The target is a PRC-barrel domain-containing protein from Halomonas.

Target sequence: MKPHSNTVSFLSFSILPIAMLAAQAAQGQGDTRSLDEWSYEPLYQAGGIRAEKLLNAKAIGTNDNVVGTIENVILDQENQIVTLIAEVGDMWGSASRHVSIPWEEAELVQEGVRVPVHEDNVEDYNLFDDEYVDDSYIFKGDMGQTTQVEGNVLTGPRIWKITDVIDDFASLGNDTGMGYIEDILLTRDGVIQAIVVKPSSPEFGNGPQAYPFLGGSDDWQPNALHYELPYSGESVSDLPAFDYGEYDNLWSD

Starting nanobody, numbered sequentially along the chain: EVQLVESGGGVVQPGGSLRLSCAASGFTFVPTAMYWYRQAAGIERELIASIGRRGSTSYVDSVKGRFTISRDNSENTMYLQMNSLRAEDTGLYYCAAFGFDRYRLGLYWGQGTLVTVSS

Structure prediction before any mutation:
């Protein structure tokens, strides 16, 4: 997605992302992209999952008891959910522990996330291979890029925590602070579609705004200080507010 | 119980072609991503190509345009088509995969297959 018009080109009421580089320095004061073909209607029609609702959702075990809480979501380089991180164990009289639940074994329901975890099998859901990624990377905020836990491996899989992006500062391409990421929208299959930014000033908009997600590339750093929006201030101020009420998701307010 | 088995290595003249295969078994789900690494005599294993479950690919510059990674999820097999081979492509080629052994997500490695490009 590095064509020439980009950007961006895209869906006839689908989200244009993706997906994603005139050139000319002479074509402006920097490398900015257009939102002319970006539209919320395909997002509203598709619906999906709100990351803010998935985070802190109840984890519901095999006997319908709450066994814990979803605390993080781990994504791969295709921006697909790989695993959910839950804290479980208090209800069994044991110390709380973090477990990793394959996305394929999670079922989203109105009450939370149904998981196949219970007291007798919780050890099967240990958090990652110790030699690959340890708990300090997941819970200390430094898992936004390829991680290796064995010193002679040059690179490992690129995985990242959704919490490294949510609440991040968002800036325009000239280092102008613009707002904060308040949500991430995913398909029902767990693939990121968009981010939602709350502008910090009416100059940039008067409500949350959805944008194509531009992360996940080999050179993107999810734990960077800013999430950069490659648009002009005029383009972002013209973008209408995203209406969560139109976004069909399981946990509607 | 997770195993990755490479095949297809051999001796080839410069400008020639080889196709490597990696058969994966024992994963609970189709691996999230699969990789080819190369290690020349000397030391450092380098990532040269990657492919995601849905087919997204990445290559280092030195092989881009000459090598093509692909995978068949139904056969749980990954391939590397290597064309226009050069002496510098000589090395041990490793398959790696990121996936679940039961519930444990991890990076798993094959034993490697040797490619020799010699005139």
């Amino acid at each position: 997605m590095k064509p020439h018009s980009n950007t961006v080109s895209f869906l006839s009421f689908s989200i244009l992302p993706i997906a994603m580089l005139a050139a000319q320095a002479a074509q402006g004061q920097g490398d900015t992209r257009s939102l002319d073909e970006w539209s919320y209607e395909p997002l509203y029609q598709a619906g999906g999952i709100r990351a803010e609702k998935l985070l802190n959702a109840k984890a519901i075990g095999t006997n319908d008891n709450v066994v814990g809480t979803i605390e993080n979501v781990i994504l791969d380089q295709e921006n697909q959910i790989v695993t959910l991180i839950a804290e479980v164990g208090d209800m069994w009289g044991s110390a709380s522990r973090h477990v990793s639940i394959p996305w394929e074994e999670a079922e989203l329901v109105q009450e939370g996330v149904r998981v196949p975890v219970h007291e007798d099998n919780v050890e099967d859901y240990n958090l990652f291979d110790d030699e690959y990624v340890d708990d300090s990377y997941i819970f200390k905020g430094d898992m936004g890029q390829t991680t290796q836990v064995e010193g002679n491996v040059l690179t490992g899989p690129r995985i990242w925590k959704i919490t490294d992006v949510i609440d991040d500062f968002a800036s325009l391409g000239n280092d102008t602070g613009m707002g904060y990421i308040e949500d991430i929208l995913l398909t029902r299959d767990g693939v990121i579609q968009a981010i939602v930014v709350k502008p910090s000033s009416p100059e940039f908009g008067n409500g949350p705004q959805a944008y194509p997600f531009l992360g996940g590339s080999d050179d993107w750093q999810p734990n960077a200080l800013h999430y950069e929006l490659p648009y002009s201030g005029e383009s972002v101020s013209d973008l209408p507010a995203f209406d969560y009420g139109e976004y069909d998701n399981l946990w509607s307010d | 119980e997770v195993q990755l088995v490479e095949s297809g290595g051999g001796v080839v003249q410069p400008g020639g072609s080889l196709r490597l295969s990696c058969a994966a078994s024992g994963f609970t789900f189709v691996p999230t991503a699969m990789y080819w690494y190369r290690q020349a005599a000397g030391i450092e294993r380098e990532l040269i190509a990657s492919i995601g479950r849905r087919g997204s690919t990445s290559y280092v510059d030195s092989v881009k345009g000459r090598f093509t990674i692909s995978r068949d999820n139904s056969e749980n097999t990954m391939y590397l088509q290597m064309n226009s081979l050069r002496a510098e492509d000589t090395g041990l080629y490793y398959c790696a995969a990121f996936g679940f052994d039961r519930y444990r997500l991890g990076l798993y490695w094959g034993q490697g297959t040797l490619v020799t490009v010699s005139s």

Every structure and binding effect described here is computed rather than measured.

The first trial makes Thr32Leu/Ser56Phe/Phe98Asp/Leu105Ile in the nanobody. Thr32 rests on target Asp76, Ser56 hydrogen-bonds to target Glu78, Phe98 covers target Tyr132, Pro157 and Ile159, and Leu105 meets target Val82 and Phe128. Predicted binding is weaker, with no reliable pose. Putting a carboxylate against a hydrophobic patch is a likely cost, though no mutation is tested alone.

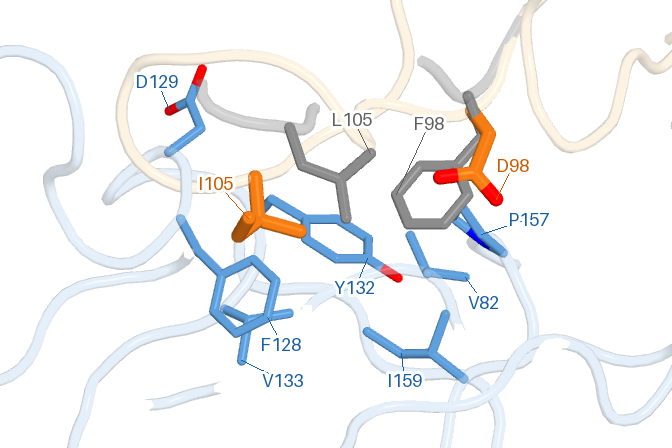
Leu105Ile and Phe98Asp, overlaid on the starting pose near target Val82, Phe128, Pro157 and Ile159, with old side chains gray, new ones orange and target residues blue. Each close-up shows one of several predicted models, with close polar atoms joined by dashes; the text follows the consensus of the predictions, so the two can differ.

Next comes Arg54Ala/Arg102Gly/Tyr103Arg/Arg104Lys. In CDR2, Arg54 hydrogen-bonds to target Glu78 and Gln80. In CDR3, Arg102 has no lasting partner, Tyr103 lies against target Asp124 and Tyr125, and Arg104 bonds to the backbone of target Phe128. The variant ranks worse than the start and cannot be placed confidently, perhaps because alanine gives up the reach of Arg54.

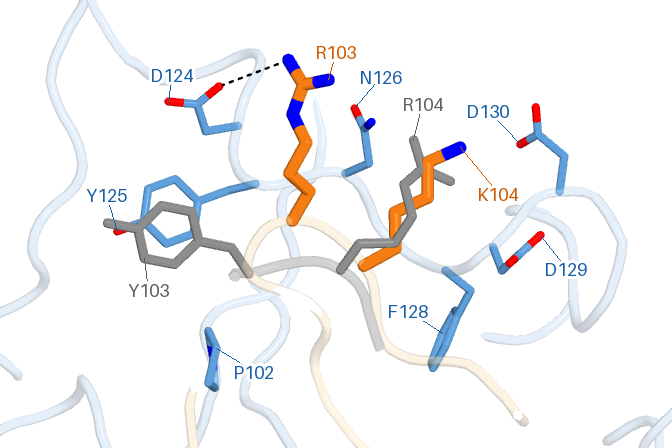
Tyr103Arg and Arg104Lys beside target Asp124, Tyr125 and Phe128.

Thr32Val/Ser50Asn/Ser58Glu/Tyr103Leu revisits the contacts with target Asp76, Asp124 and Tyr125. It also replaces Ser50, which grazes target Gln77, and Ser58, which hydrogen-bonds to target Asp218. Computed binding goes up sharply, and this becomes the parent for further mutations. Val32 adds target Val82 to its contacts, Leu103 adds target Pro102, Asn50 bonds to Gln77, and Glu58 has no steady partner. The nanobody's Arg53 also gains contacts, including a salt bridge to Asp76. Better hydrophobic packing plausibly contributes, but the credit cannot be divided.

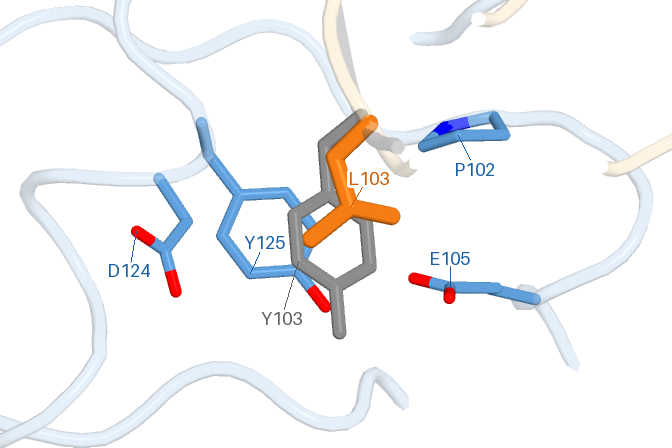
Tyr103Leu among target Pro102, Asp124 and Tyr125.

Arg53Ala/Arg54Asn/Phe100Met/Leu107Tyr alters both CDR2 and CDR3. The two arginines hold target Glu78, and Arg53 also pairs with target Asp76 and Glu104. Phe100 sits on target Val82 and Pro102, and Leu107 on target Tyr132. Predicted affinity is far lower, and no dependable pose emerges. Removing two positive charges from such acidic surroundings probably hurts.

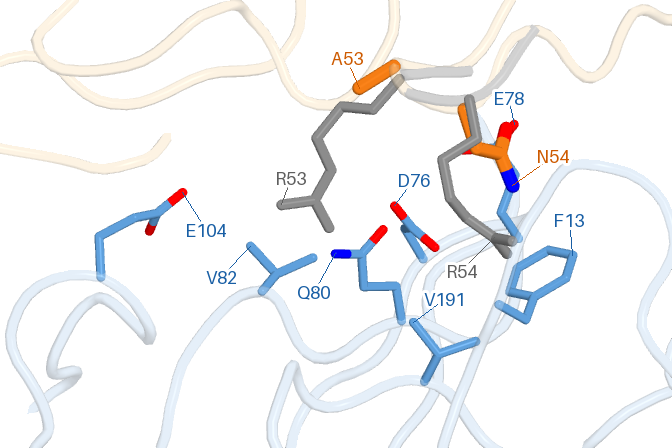
Arg53Ala and Arg54Asn on the parent's pose, near target Asp76, Glu78, Gln80 and Glu104.

Asn50Ser/Arg53Lys/Ser56Lys stays within CDR2, where Asn50 bonds to target Gln77, Arg53 bridges target Asp76 and Glu104, and Ser56 bonds to target Glu78. Predicted binding is stronger, making this the new parent. The pose shifts: Lys53 keeps the Glu104 salt bridge but loses Asp76, Lys56 lies along Glu78 and bonds to the Gln77 backbone, and Ser50 again only brushes Gln77. Elsewhere, Phe100 reaches target Thr83, and Arg104 bonds to the backbone of target Glu123 and Asp124. The extra positive charge may suit this acidic loop, or the gain may come from reseating the nanobody.

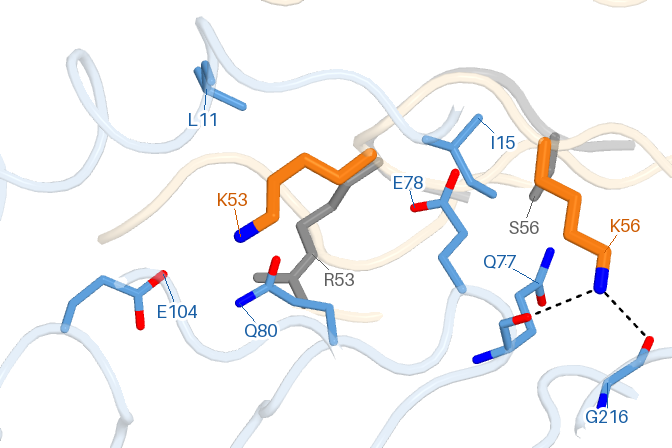
Arg53Lys and Ser56Lys with target Gln77, Glu78 and Glu104.

In Tyr35Arg/Ser50Thr/Phe100Leu/Leu105Arg, the outgoing Tyr35 touches target Pro157, Ser50 skims target Gln77, and Phe100 and Leu105 share target Val82. The combination is predicted to be strongly deleterious, leaving no trustworthy pose. Arginines are probably poor substitutes at these nonpolar contacts.

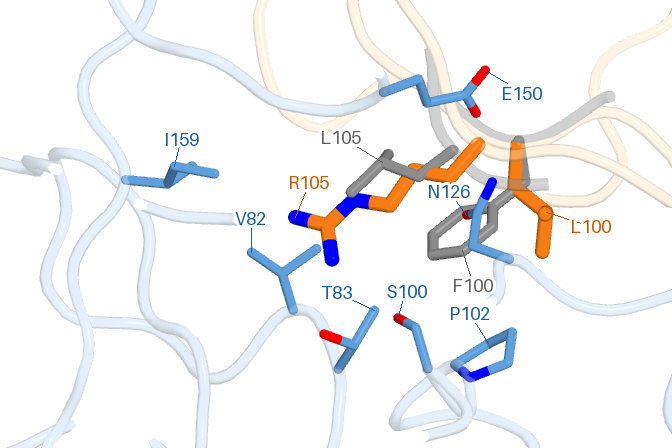
Leu105Arg and Phe100Leu on the parent's pose, around target Val82, Thr83 and Pro102.

Ala33Phe/Lys56Ser/Glu58Ser/Arg102Gly restores two original serines. Ala33 and Arg102 make little or no contact, whereas Lys56 holds target Gln77 and Glu78, and Glu58 in this parent forms a salt bridge with target Arg158. Computed binding drops steeply, and the placement becomes uncertain. Losing the two charged side chains could explain it, as could crowding by Phe33 or a looser CDR3.

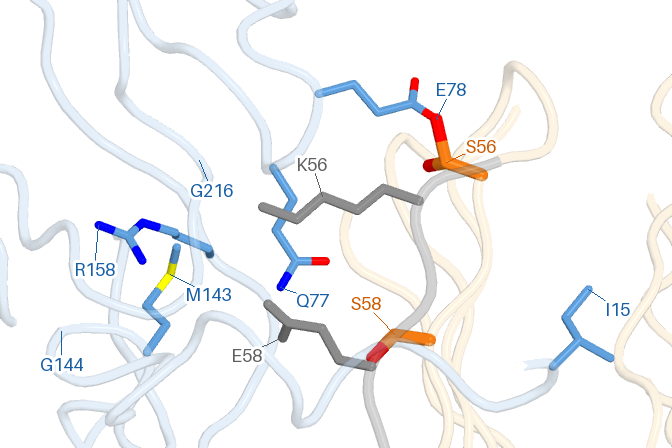
Lys56Ser and Glu58Ser near target Gln77, Glu78 and Arg158.

The next trial is Gly52Arg/Gly55Pro/Leu103Thr/Leu105Phe. Gly52 lightly touches target Gln77 and Glu78, and the Gly55 backbone bonds to Glu78. Leu103 rests on target Asp124 and Tyr125, and Leu105 on target Val82. It ranks far worse than the parent. The nanobody is modelled in a different pose, with Arg52 pairing with target Asp168, Thr103 bonding to target Gly177, and Phe105 against target Phe169 and His226. Proline has no amide hydrogen and restricts the backbone, so it may undo the original grip on Glu78.

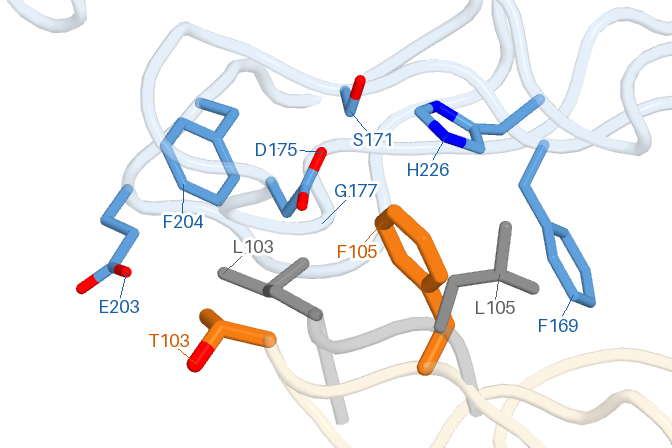
Leu105Phe and Leu103Thr, with the parent laid onto the new pose, near target Phe169, Gly177 and His226.

Ser50Tyr/Gly55Met/Tyr59Trp enlarges Ser50 beside target Gln77, Gly55 at target Glu78, and Tyr59, which has no regular contact. Predicted affinity is lower. Tyr50 now leans on Gln77 and Met55 retains the backbone bond, but the pose shifts and Arg54 loses its bond to target Gln80. The added bulk may displace CDR2.

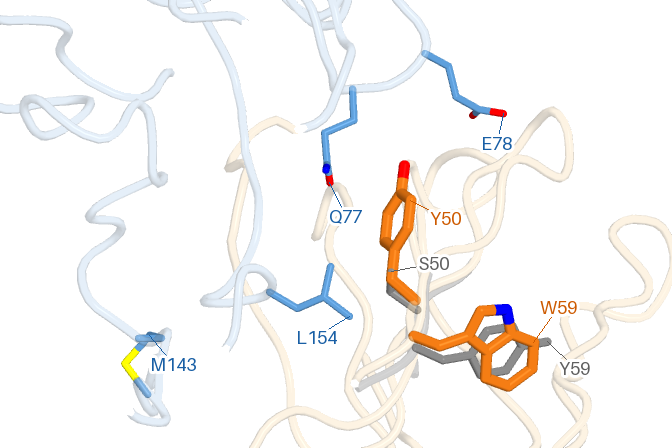
Ser50Tyr and Tyr59Trp with target Gln77, Glu78, Met143 and Leu154.

Val30Leu/Phe98His/Phe100Leu/Arg102Asp changes two largely unengaged residues, Val30 and Arg102, along with Phe98 on target Pro157 and Ile159 and Phe100 on target Val82, Thr83 and Pro102. Predicted binding is much weaker, without a convincing pose. Both phenyl rings may be needed for packing, and Asp102 could be repelled by nearby target Asp124.

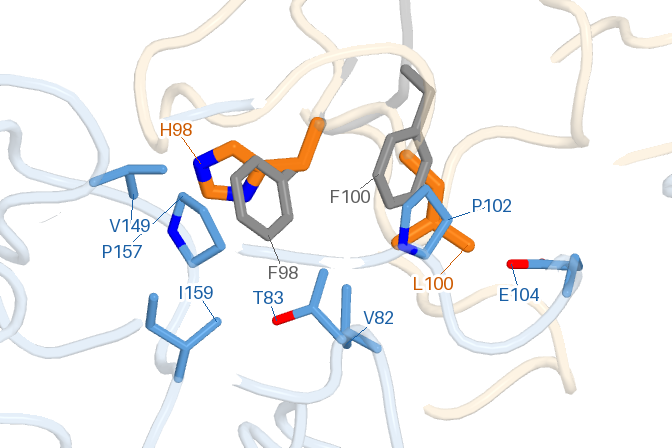
Phe100Leu and Phe98His on the parent's pose, by target Val82, Pro102, Pro157 and Ile159.

Gly52Ser/Gly55Leu/Arg104Lys replaces the glycines at target Glu78 and the arginine that bonds to the target backbone while lying across its Tyr125 and Asn126. This ranks far worse, and no clear pose is found. The CDR2 turn may need glycine's flexibility, and lysine cannot reproduce a guanidinium's spread of hydrogen bonds.

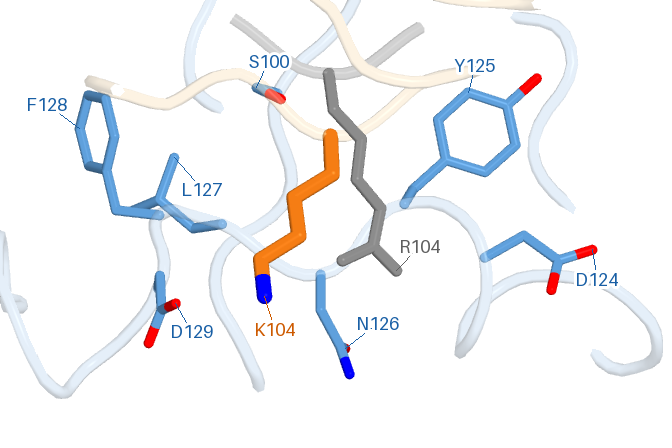
Arg104Lys alongside target Asp124, Tyr125 and Asn126.

With Lys53Arg/Leu105Asn/Leu107Tyr, the contacts in play are Lys53's salt bridge to target Glu104 and Leu105's packing against target Val82; Leu107 has no steady contact in this parent. Computed binding goes down substantially, and the pose is unresolved. Since earlier parents accommodated Arg53, suspicion falls more on the polar Asn105 or the larger Tyr107.

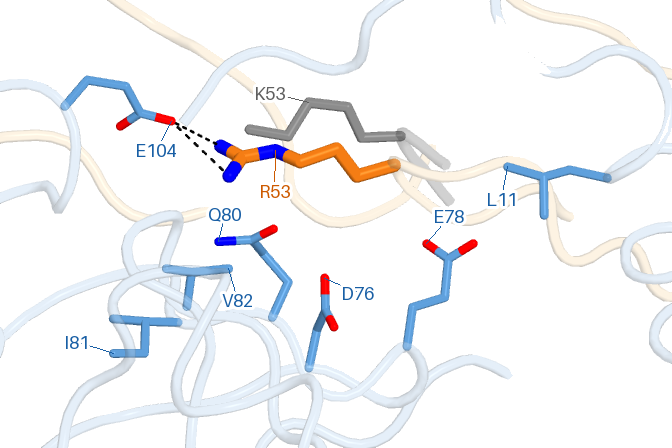
Lys53Arg amid target Asp76, Glu78 and Glu104.

Gly52Asn/Gly55Asn/Leu103Arg/Leu105Tyr returns to the glycines by target Glu78 and the leucines on target Tyr125 and Val82. These mutations are predicted to be highly deleterious. There is no reliable pose to inspect, but a strained turn and poorly fitting CDR3 side chains are both plausible.

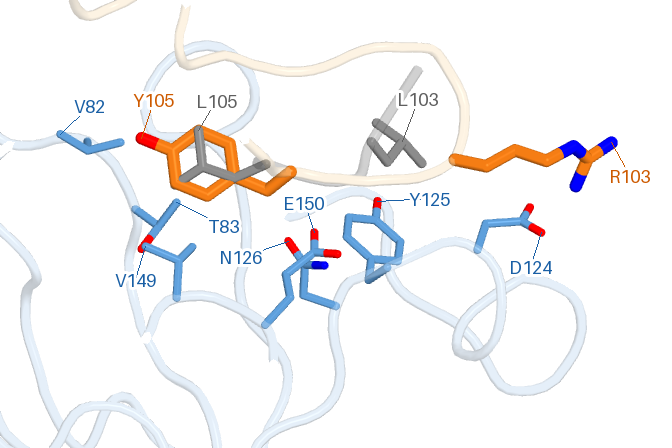
Leu105Tyr and Leu103Arg on the parent's pose, near target Val82, Asp124 and Tyr125.

Ser50Gly/Arg54Ile/Arg104Gly changes Ser50 at the edge of target Gln77, Arg54 against target Glu78, Gln80 and Val191, and Arg104 along target Glu123 to Asn126. Predicted affinity falls a long way, with no settled placement. The likely cost is losing both arginines' charge and side-chain hydrogen bonds.

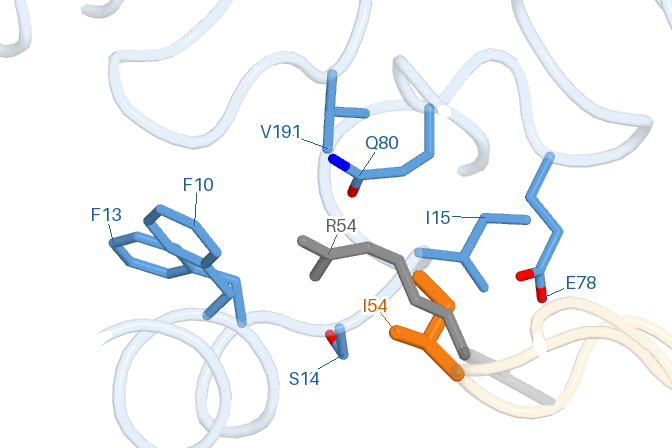
Arg54Ile on the parent's pose, beside target Glu78, Gln80 and Val191.

In Ser50Thr/Ile51Leu/Glu58Tyr, the original Ser50 grazes target Gln77, Ile51 has no stable contact, and Glu58 pairs with target Arg158. The variant ranks far worse. Thr50 still only grazes Gln77, Tyr58 just reaches target Asp218, and in the shifted pose Arg104 loses its packing against target Tyr125 and Asn126. The salt bridge may help hold this parent's orientation.

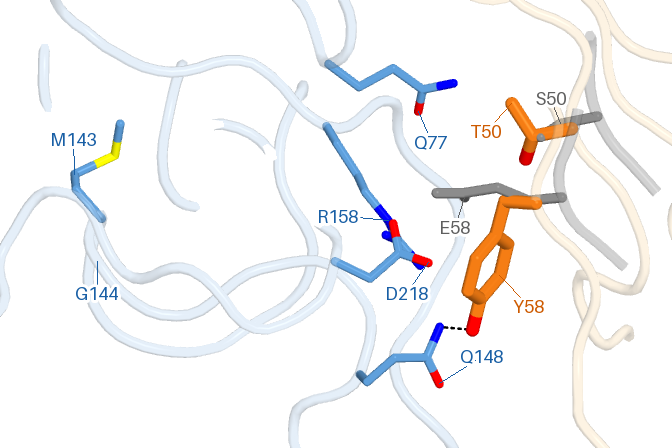
Glu58Tyr and Ser50Thr near target Gln77, Arg158 and Asp218.

The best design overall comes from the fifth trial. It carries Thr32Val/Arg53Lys/Ser56Lys/Ser58Glu/Tyr103Leu, and its predicted binding is far stronger than that of the start, with a confidently modelled interface.

Final sequence: EVQLVESGGGVVQPGGSLRLSCAASGFTFVPVAMYWYRQAAGIERELIASIGKRGKTEYVDSVKGRFTISRDNSENTMYLQMNSLRAEDTGLYYCAAFGFDRLRLGLYWGQGTLVTVSS

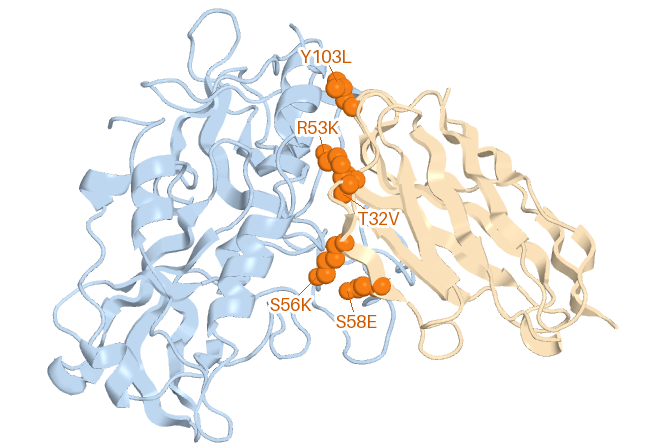
The whole final complex, target pale blue and nanobody pale orange, with side chains that differ from the start as orange spheres.

For this target, the predictions favor a positively charged CDR2 whose backbone, from residues 53 to 56, grips target Glu78. Lys53 pairs with target Glu104, Arg54 bonds to target Gln80, and Lys56 reaches the backbone of target Gln77, while an acidic residue at 58 complements target Arg158. They also favor aliphatic residues at nanobody positions 32, 103 and 105 and phenylalanine at 100, spread over target Val82, Pro102 and Tyr125. Aromatic rings at 35 and 98 cover target Pro157, and arginine at 104 follows the target loop from Glu123 to Asn126.

The predictions disfavor charged or polar replacements at the hydrophobic contacts, removal of Arg54 or Arg104, and substitution of Gly52 or Gly55. Because every trial combines several mutations, each of these positional preferences remains an inference.